# Fitting a nanobody to a winged helix-turn-helix regulator

A surface that mixes aromatic rings with charges poses a double problem: a binder must cover the rings closely without stranding polar groups or crowding like charges. The target here, a winged helix-turn-helix transcriptional regulator from Cetobacterium, offers such a site, and the binder is a nanobody.

Target sequence: MKIREKYTCPLELAYDILKGKWKMVILYQIHWRGKASLSELENDIVGINQKMLLQHLKELMKFGFVEKYNYEGYPLRVEYFLTENRGKKVVKVLEMMQDIGKEILDEIEK

Starting nanobody: DVQLQESGGGLVQAGGSLRLSCAASGSVSSFQVMGWWRQAPGKEREFVARIDRKGDTLLADSVKGRFTISIDSAENTLALQMNRLKPEDTAVYYCFAFKFYPYWGQGTQVTVSS

Residues are numbered sequentially along each chain, without an antibody numbering scheme. Every structure is a computed model, and every binding outcome is a prediction drawn from those models rather than a measurement.

At the start, the nanobody's framework residues Trp37 and Trp104 join Phe96, Phe98 and Pro102 of its CDR3 loop around the target's helical Trp32. CDR1 and CDR2 meet the target's Arg33, the loop after it, and the acidic Glu40 and Asp44. Each step edits the best design so far and is compared with it.

## Step 1: Phe98Tyr

Phe98Tyr, in CDR3, is predicted to boost binding. The phenylalanine lies against the target's Gln29 and Trp32, while the tyrosine keeps Trp32 and trades Gln29 for Tyr28. The binder's Pro102 also reaches the target's Gln98, although Val33 loses the target's Arg33. A ring with a polar tip plausibly suits this partly polar helix face, but no hydrogen bond appears to confirm a role for the hydroxyl. The edit is kept.

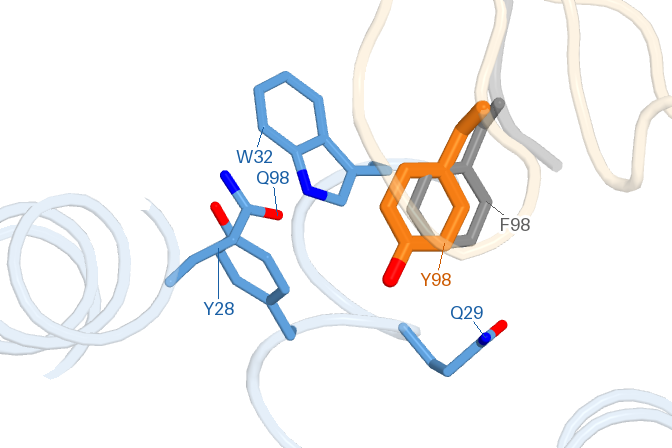
Phe98Tyr beside the target's Tyr28, Gln29, Trp32 and Gln98, with the old side chain gray, the new one orange and target residues blue. These views use one predicted model apiece and draw its polar contacts as dashes; a bond that most other predictions lack is treated as absent in the text.

## Step 2: Val33Phe + Leu58Ala

Together, Val33Phe + Leu58Ala are predicted to boost binding. In CDR1, Val33 touches only the target's Trp32, whereas phenylalanine spans Trp32 and Arg33, whose flat, charged tip is a natural partner for a ring. In CDR2, shortening Leu58 gives up the target's Gly34 but keeps Lys35, and framework Phe47 now settles against the target's Arg33 and Gly34. The smaller residue may make room for it, though the two edits cannot be credited separately. Both are carried forward.

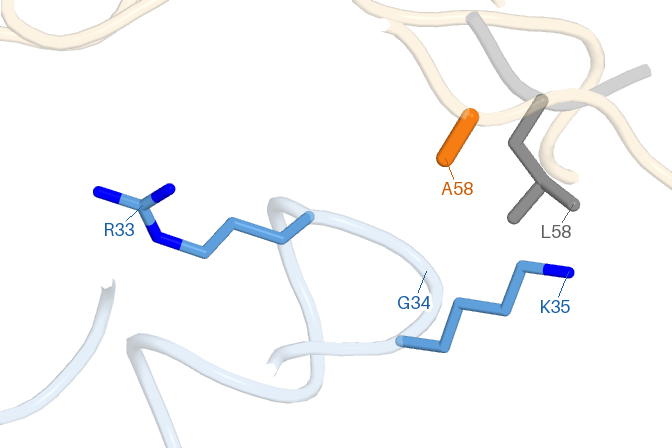
Leu58Ala with the target's Arg33, Gly34 and Lys35.

## Step 3: Tyr101Gly

Tyr101Gly leaves predicted binding about the same. This CDR3 tyrosine rests on the target's Gln98 and Lys102 and hydrogen-bonds to Asp99; glycine merely grazes Gln98. Meanwhile the binder's Phe100 gains a backbone hydrogen bond to that glutamine, which may offset the loss. Tyr101 stays.

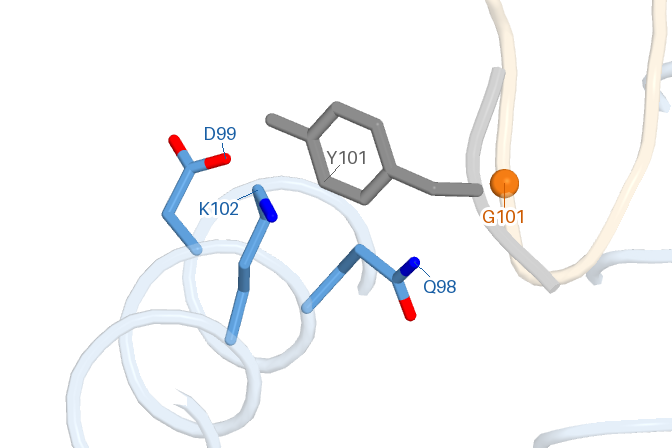
Tyr101Gly near the target's Gln98, Asp99 and Lys102.

## Step 4: Asp56Thr + Leu59Ile + Tyr101Glu

No real change in binding is predicted for Asp56Thr + Leu59Ile + Tyr101Glu. In CDR2, Thr56 removes a negative charge near the target's Glu40, and Ile59 makes a backbone hydrogen bond to Lys35. Glu101 forms a salt bridge with the target's Lys102 but gives up the tyrosine's contacts with Gln98 and Asp99. Gains and losses may cancel, and none of the edits is kept.

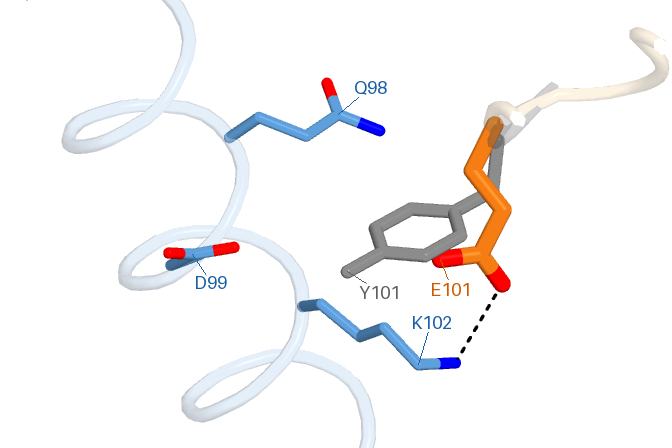
Tyr101Glu with the target's Gln98, Asp99 and Lys102.

## Step 5: Phe33Val + Tyr98Ser + Tyr101Phe

Phe33Val + Tyr98Ser + Tyr101Phe is predicted to diminish binding sharply. The nanobody has no reliable placement, so new contacts cannot be read. Two rings that covered the target's Trp32 disappear at once, a likely cause, although position 101 also loses its hydroxyl. The set is discarded.

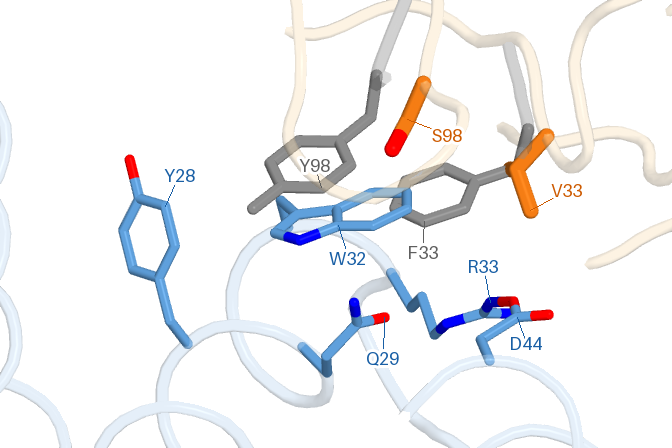
Phe33Val + Tyr98Ser with the target's Tyr28, Gln29, Trp32, Arg33 and Asp44.

## Step 6: Phe100Val

On its own, Phe100Val is predicted to diminish binding. The CDR3 phenylalanine leans on the target's Leu105, while valine makes a backbone hydrogen bond to Gln98 instead. The shorter side chain apparently cannot reach the leucine, and the polar contact does not seem to repay the lost hydrophobic one. Phe100 remains.

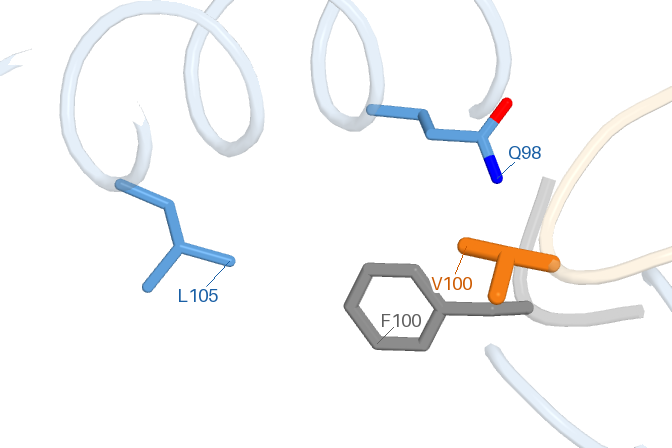
Phe100Val near the target's Gln98 and Leu105.

## Step 7: Phe33Glu + Phe96Leu

A steep fall in predicted binding follows Phe33Glu + Phe96Leu, and the modeled arrangement becomes uncertain. Both original rings touch the target's Trp32. Glutamate might seem a match for the target's Arg33, but it would also put a charge beside that tryptophan, where shedding water is probably costly. The pair is dropped, with neither edit's share isolated.

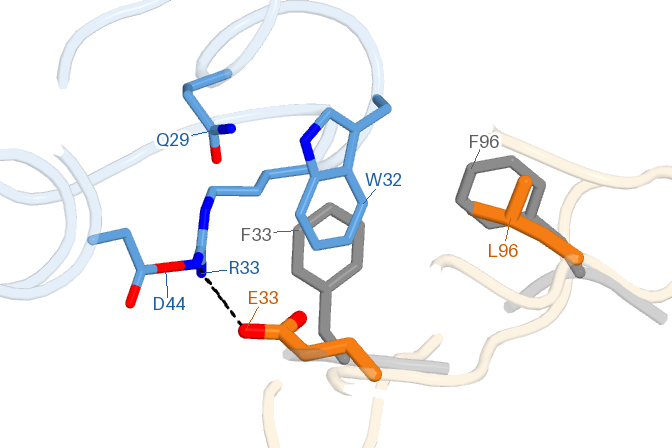
Phe33Glu + Phe96Leu with the target's Gln29, Trp32, Arg33 and Asp44.

## Step 8: Gln32Arg + Lys54Tyr + Tyr101Arg

Gln32Arg + Lys54Tyr + Tyr101Arg is predicted to diminish binding greatly. In CDR1, arginine stays against the target's Asp44 and bonds to its backbone, but loses the glutamine's hydrogen bond to Gln29. Tyr54 finds no lasting partner, Arg101 only brushes the target's Gln98, and the binder's Phe100 leaves Leu105. These scattered losses may add up, and the edits are set aside.

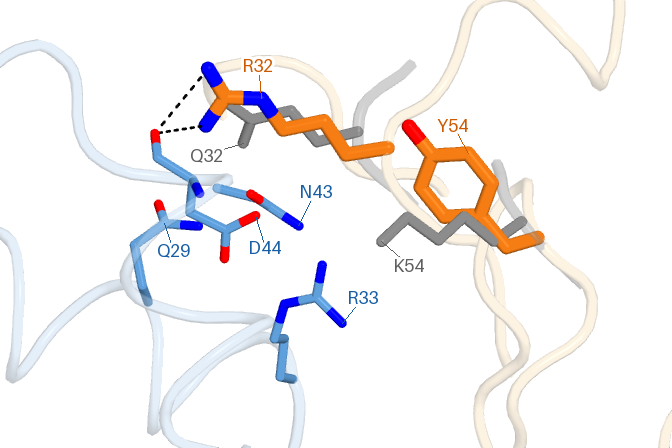
Gln32Arg + Lys54Tyr with the target's Gln29, Arg33, Asn43 and Asp44.

## Step 9: Arg50Ile + Arg53Ala + Phe100Leu

Predicted binding drops heavily with Arg50Ile + Arg53Ala + Phe100Leu. In CDR2, Arg50 hydrogen-bonds to the backbone of the target's Arg33 and Lys35 and forms a salt bridge with Glu40; isoleucine retains only the packing against Arg33. Ala53 loses a salt bridge to the target's Asp44, and Leu100 no longer sits on Leu105. Stripping away this polar network probably matters, though the change at 100 may contribute. All are rejected.

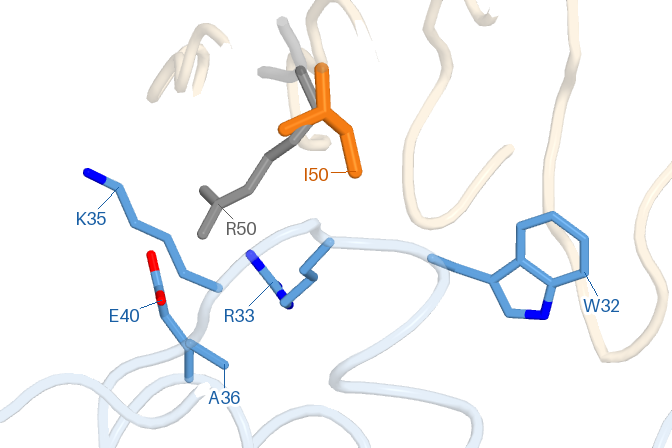
Arg50Ile with the target's Trp32, Arg33, Lys35, Ala36 and Glu40.

## Step 10: Asp52Thr

Asp52Thr is predicted to boost binding. The CDR2 aspartate sits close to the target's Glu40, like charge facing like. Neutral threonine only skims Glu40 and Arg33, so the benefit probably comes from relieving repulsion rather than from a new bond. Thr52 joins the best design so far.

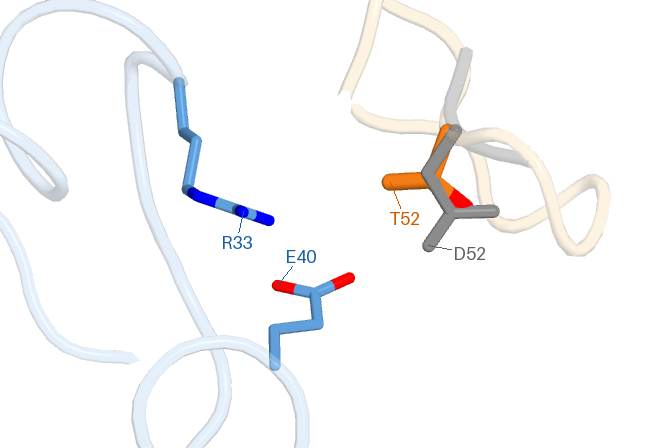
Asp52Thr beside the target's Arg33 and Glu40.

## Step 11: Phe96Thr

With Phe96Thr, predicted binding holds roughly steady. The CDR3 ring touches the target's Trp32, and threonine has no persistent contact. The other residues surrounding that tryptophan appear to cover it well enough. The edit is not adopted.

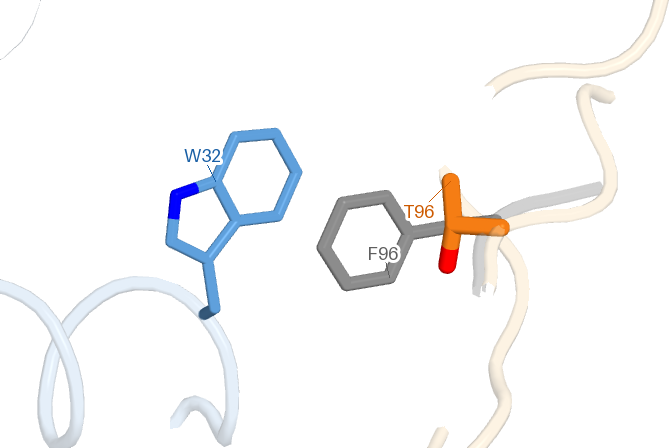
Phe96Thr next to the target's Trp32.

## Step 12: Phe33Gln + Lys54Thr

Phe33Gln + Lys54Thr is predicted to diminish binding severely, leaving no trustworthy model of the complex. Lys54 has only a glancing contact with the target's Asn43, whereas Phe33 bridges Trp32 and Arg33. Swapping that ring for a flexible amide is therefore the likelier cause. Neither edit goes forward.

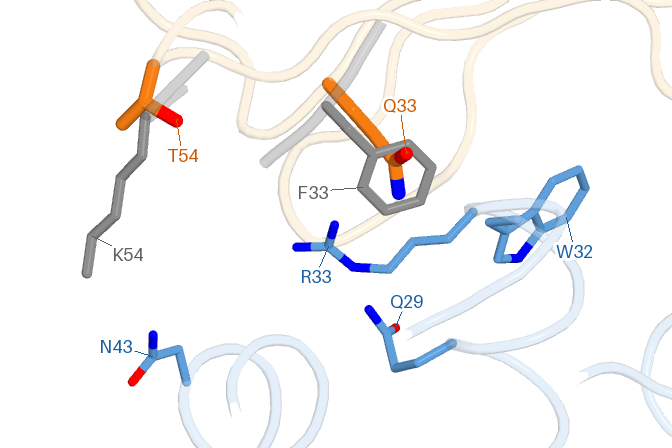
Phe33Gln + Lys54Thr with the target's Gln29, Trp32, Arg33 and Asn43.

## Step 13: Asp56Arg

Asp56Arg makes little difference to predicted binding. It replaces a negative charge near the target's Glu40 with a positive side chain that rests against it, yet no salt bridge forms. The contacts do not explain why removing like charge helps at position 52 and not here. Asp56 stays.

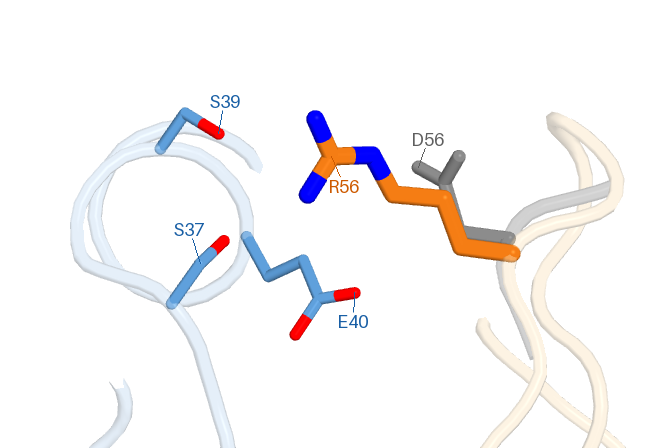
Asp56Arg near the target's Ser37, Ser39 and Glu40.

## Step 14: Leu59Trp

Binding is predicted to be essentially unchanged by Leu59Trp. Leu59 now makes a backbone hydrogen bond to the target's Lys35, while tryptophan scarcely meets it. The binder's Lys64 also ceases to crowd that lysine, perhaps compensating. The large ring finds nothing to cover and is not kept.

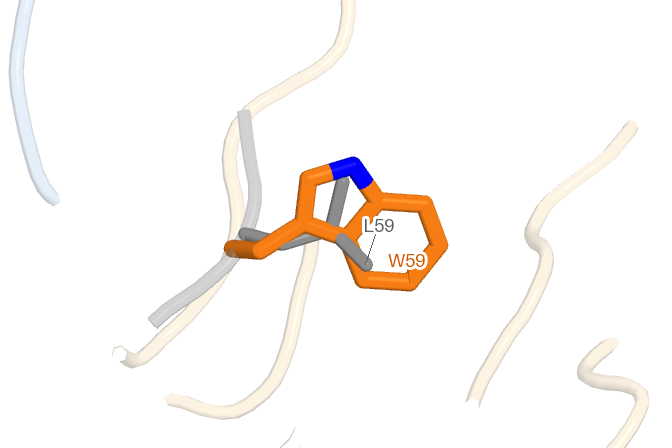
Leu59Trp, with no target residue close enough to be drawn.

## Step 15: Phe33Ala

Phe33Ala is predicted to diminish binding. Alanine still touches the target's Trp32 but falls short of Arg33. Nearby, the binder's Gln32 loses the target's Gln29 and Asp44, and framework Trp37 loses Trp32. This single edit suggests that the ring also helps seat its neighbors, and Phe33 is retained.

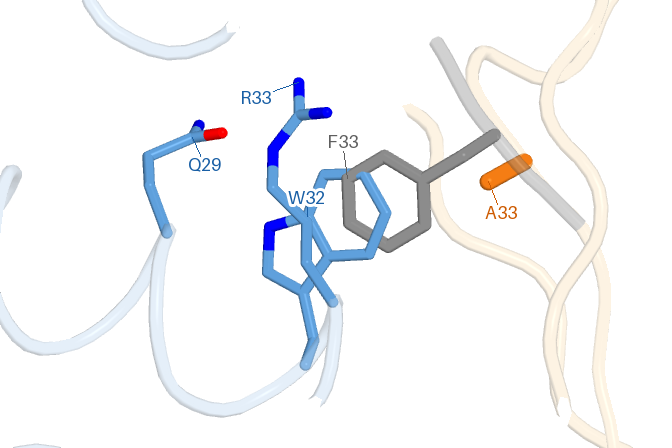
Phe33Ala with the target's Gln29, Trp32 and Arg33.

## Step 16: Phe33Trp + Arg50Ser + Pro102Ser

For Phe33Trp + Arg50Ser + Pro102Ser, the prediction is a major loss of binding, with no dependable placement. Serine is too short to reproduce Arg50's bonds, and replacing Pro102 removes a rigid ring from the target's Trp32 and Gln98. Tryptophan may be too bulky at 33, but this combination cannot show that. The set is abandoned.

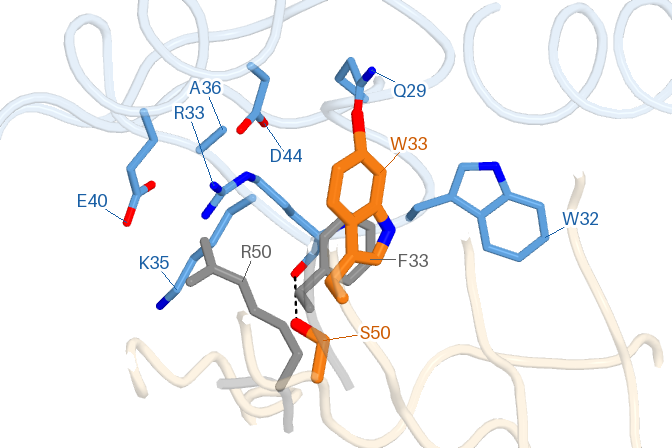
Phe33Trp + Arg50Ser with the target's Trp32, Arg33, Lys35 and Glu40 among the surrounding residues.

## Step 17: Lys54Gln + Phe96Leu + Tyr101Gly

Lys54Gln + Phe96Leu + Tyr101Gly is predicted to boost binding. Gln54 gives up a faint contact with the target's Asn43, and Leu96 keeps hydrophobic cover on Trp32. Gly101 releases the target's Lys102, while the binder's Phe100 gains a backbone hydrogen bond to Gln98. Glycine may let CDR3 settle, but alone it was neutral in an earlier design, and the contacts do not single out a cause. All three edits are kept.

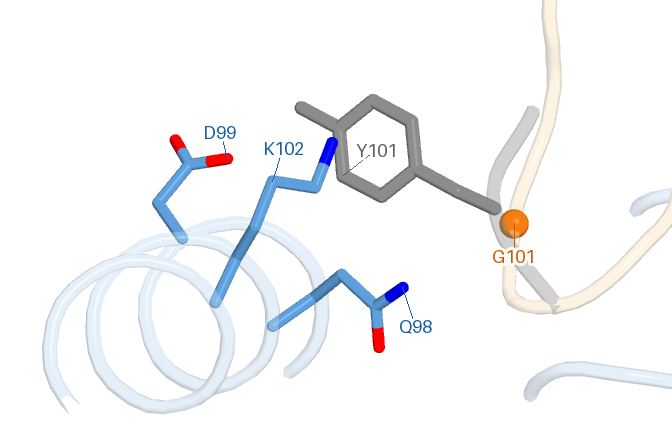
Tyr101Gly with the target's Gln98, Asp99 and Lys102.

## The resulting design

The design from step 17 is the best overall, combining Val33Phe + Asp52Thr + Lys54Gln + Leu58Ala + Phe96Leu + Phe98Tyr + Tyr101Gly. Its interface is modeled with confidence, and it is predicted to bind far better than the starting nanobody.

Final nanobody: DVQLQESGGGLVQAGGSLRLSCAASGSVSSFQFMGWWRQAPGKEREFVARITRQGDTALADSVKGRFTISIDSAENTLALQMNRLKPEDTAVYYCLAYKFGPYWGQGTQVTVSS

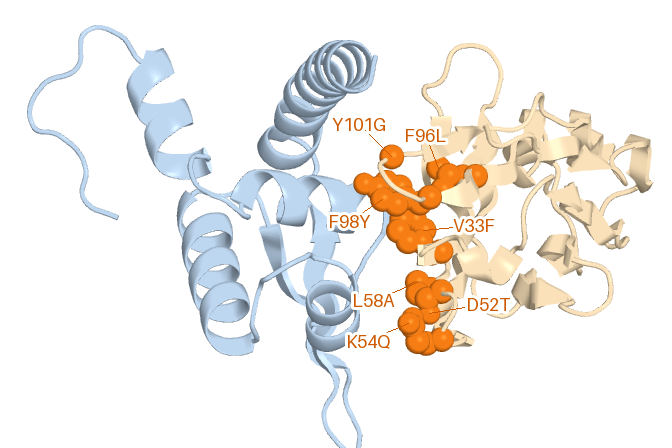
The final complex, with the target pale blue, the binder pale orange and side chains that differ from the start as orange spheres.

## What this target wants from a binder

The predictions favor a hydrophobic enclosure around the target's Trp32, supplied by the binder's Phe33, Trp37, Leu96, Tyr98, Pro102 and Trp104. Phenylalanine at 33 has the clearest support because it also reaches the target's Arg33. Tyrosine is preferred to phenylalanine at 98, while 96 tolerates smaller residues. Phenylalanine also beats valine at 100, although its contact with the target's Leu105 is absent from the final model.

Beside this core, the favored designs keep Arg50 for the target's loop backbone and Glu40, and Gln32 and Arg53 for its Asp44, though these were only changed in combinations. They place a neutral threonine at 52 and accommodate alanine at 58. Binder positions 56, 59 and 101 appear permissive.

The models argue against shrinking position 33 or making it polar, removing several rings from the target's Trp32 at once, stripping out the CDR2 arginines, and leaving an acid at 52 opposite the target's Glu40.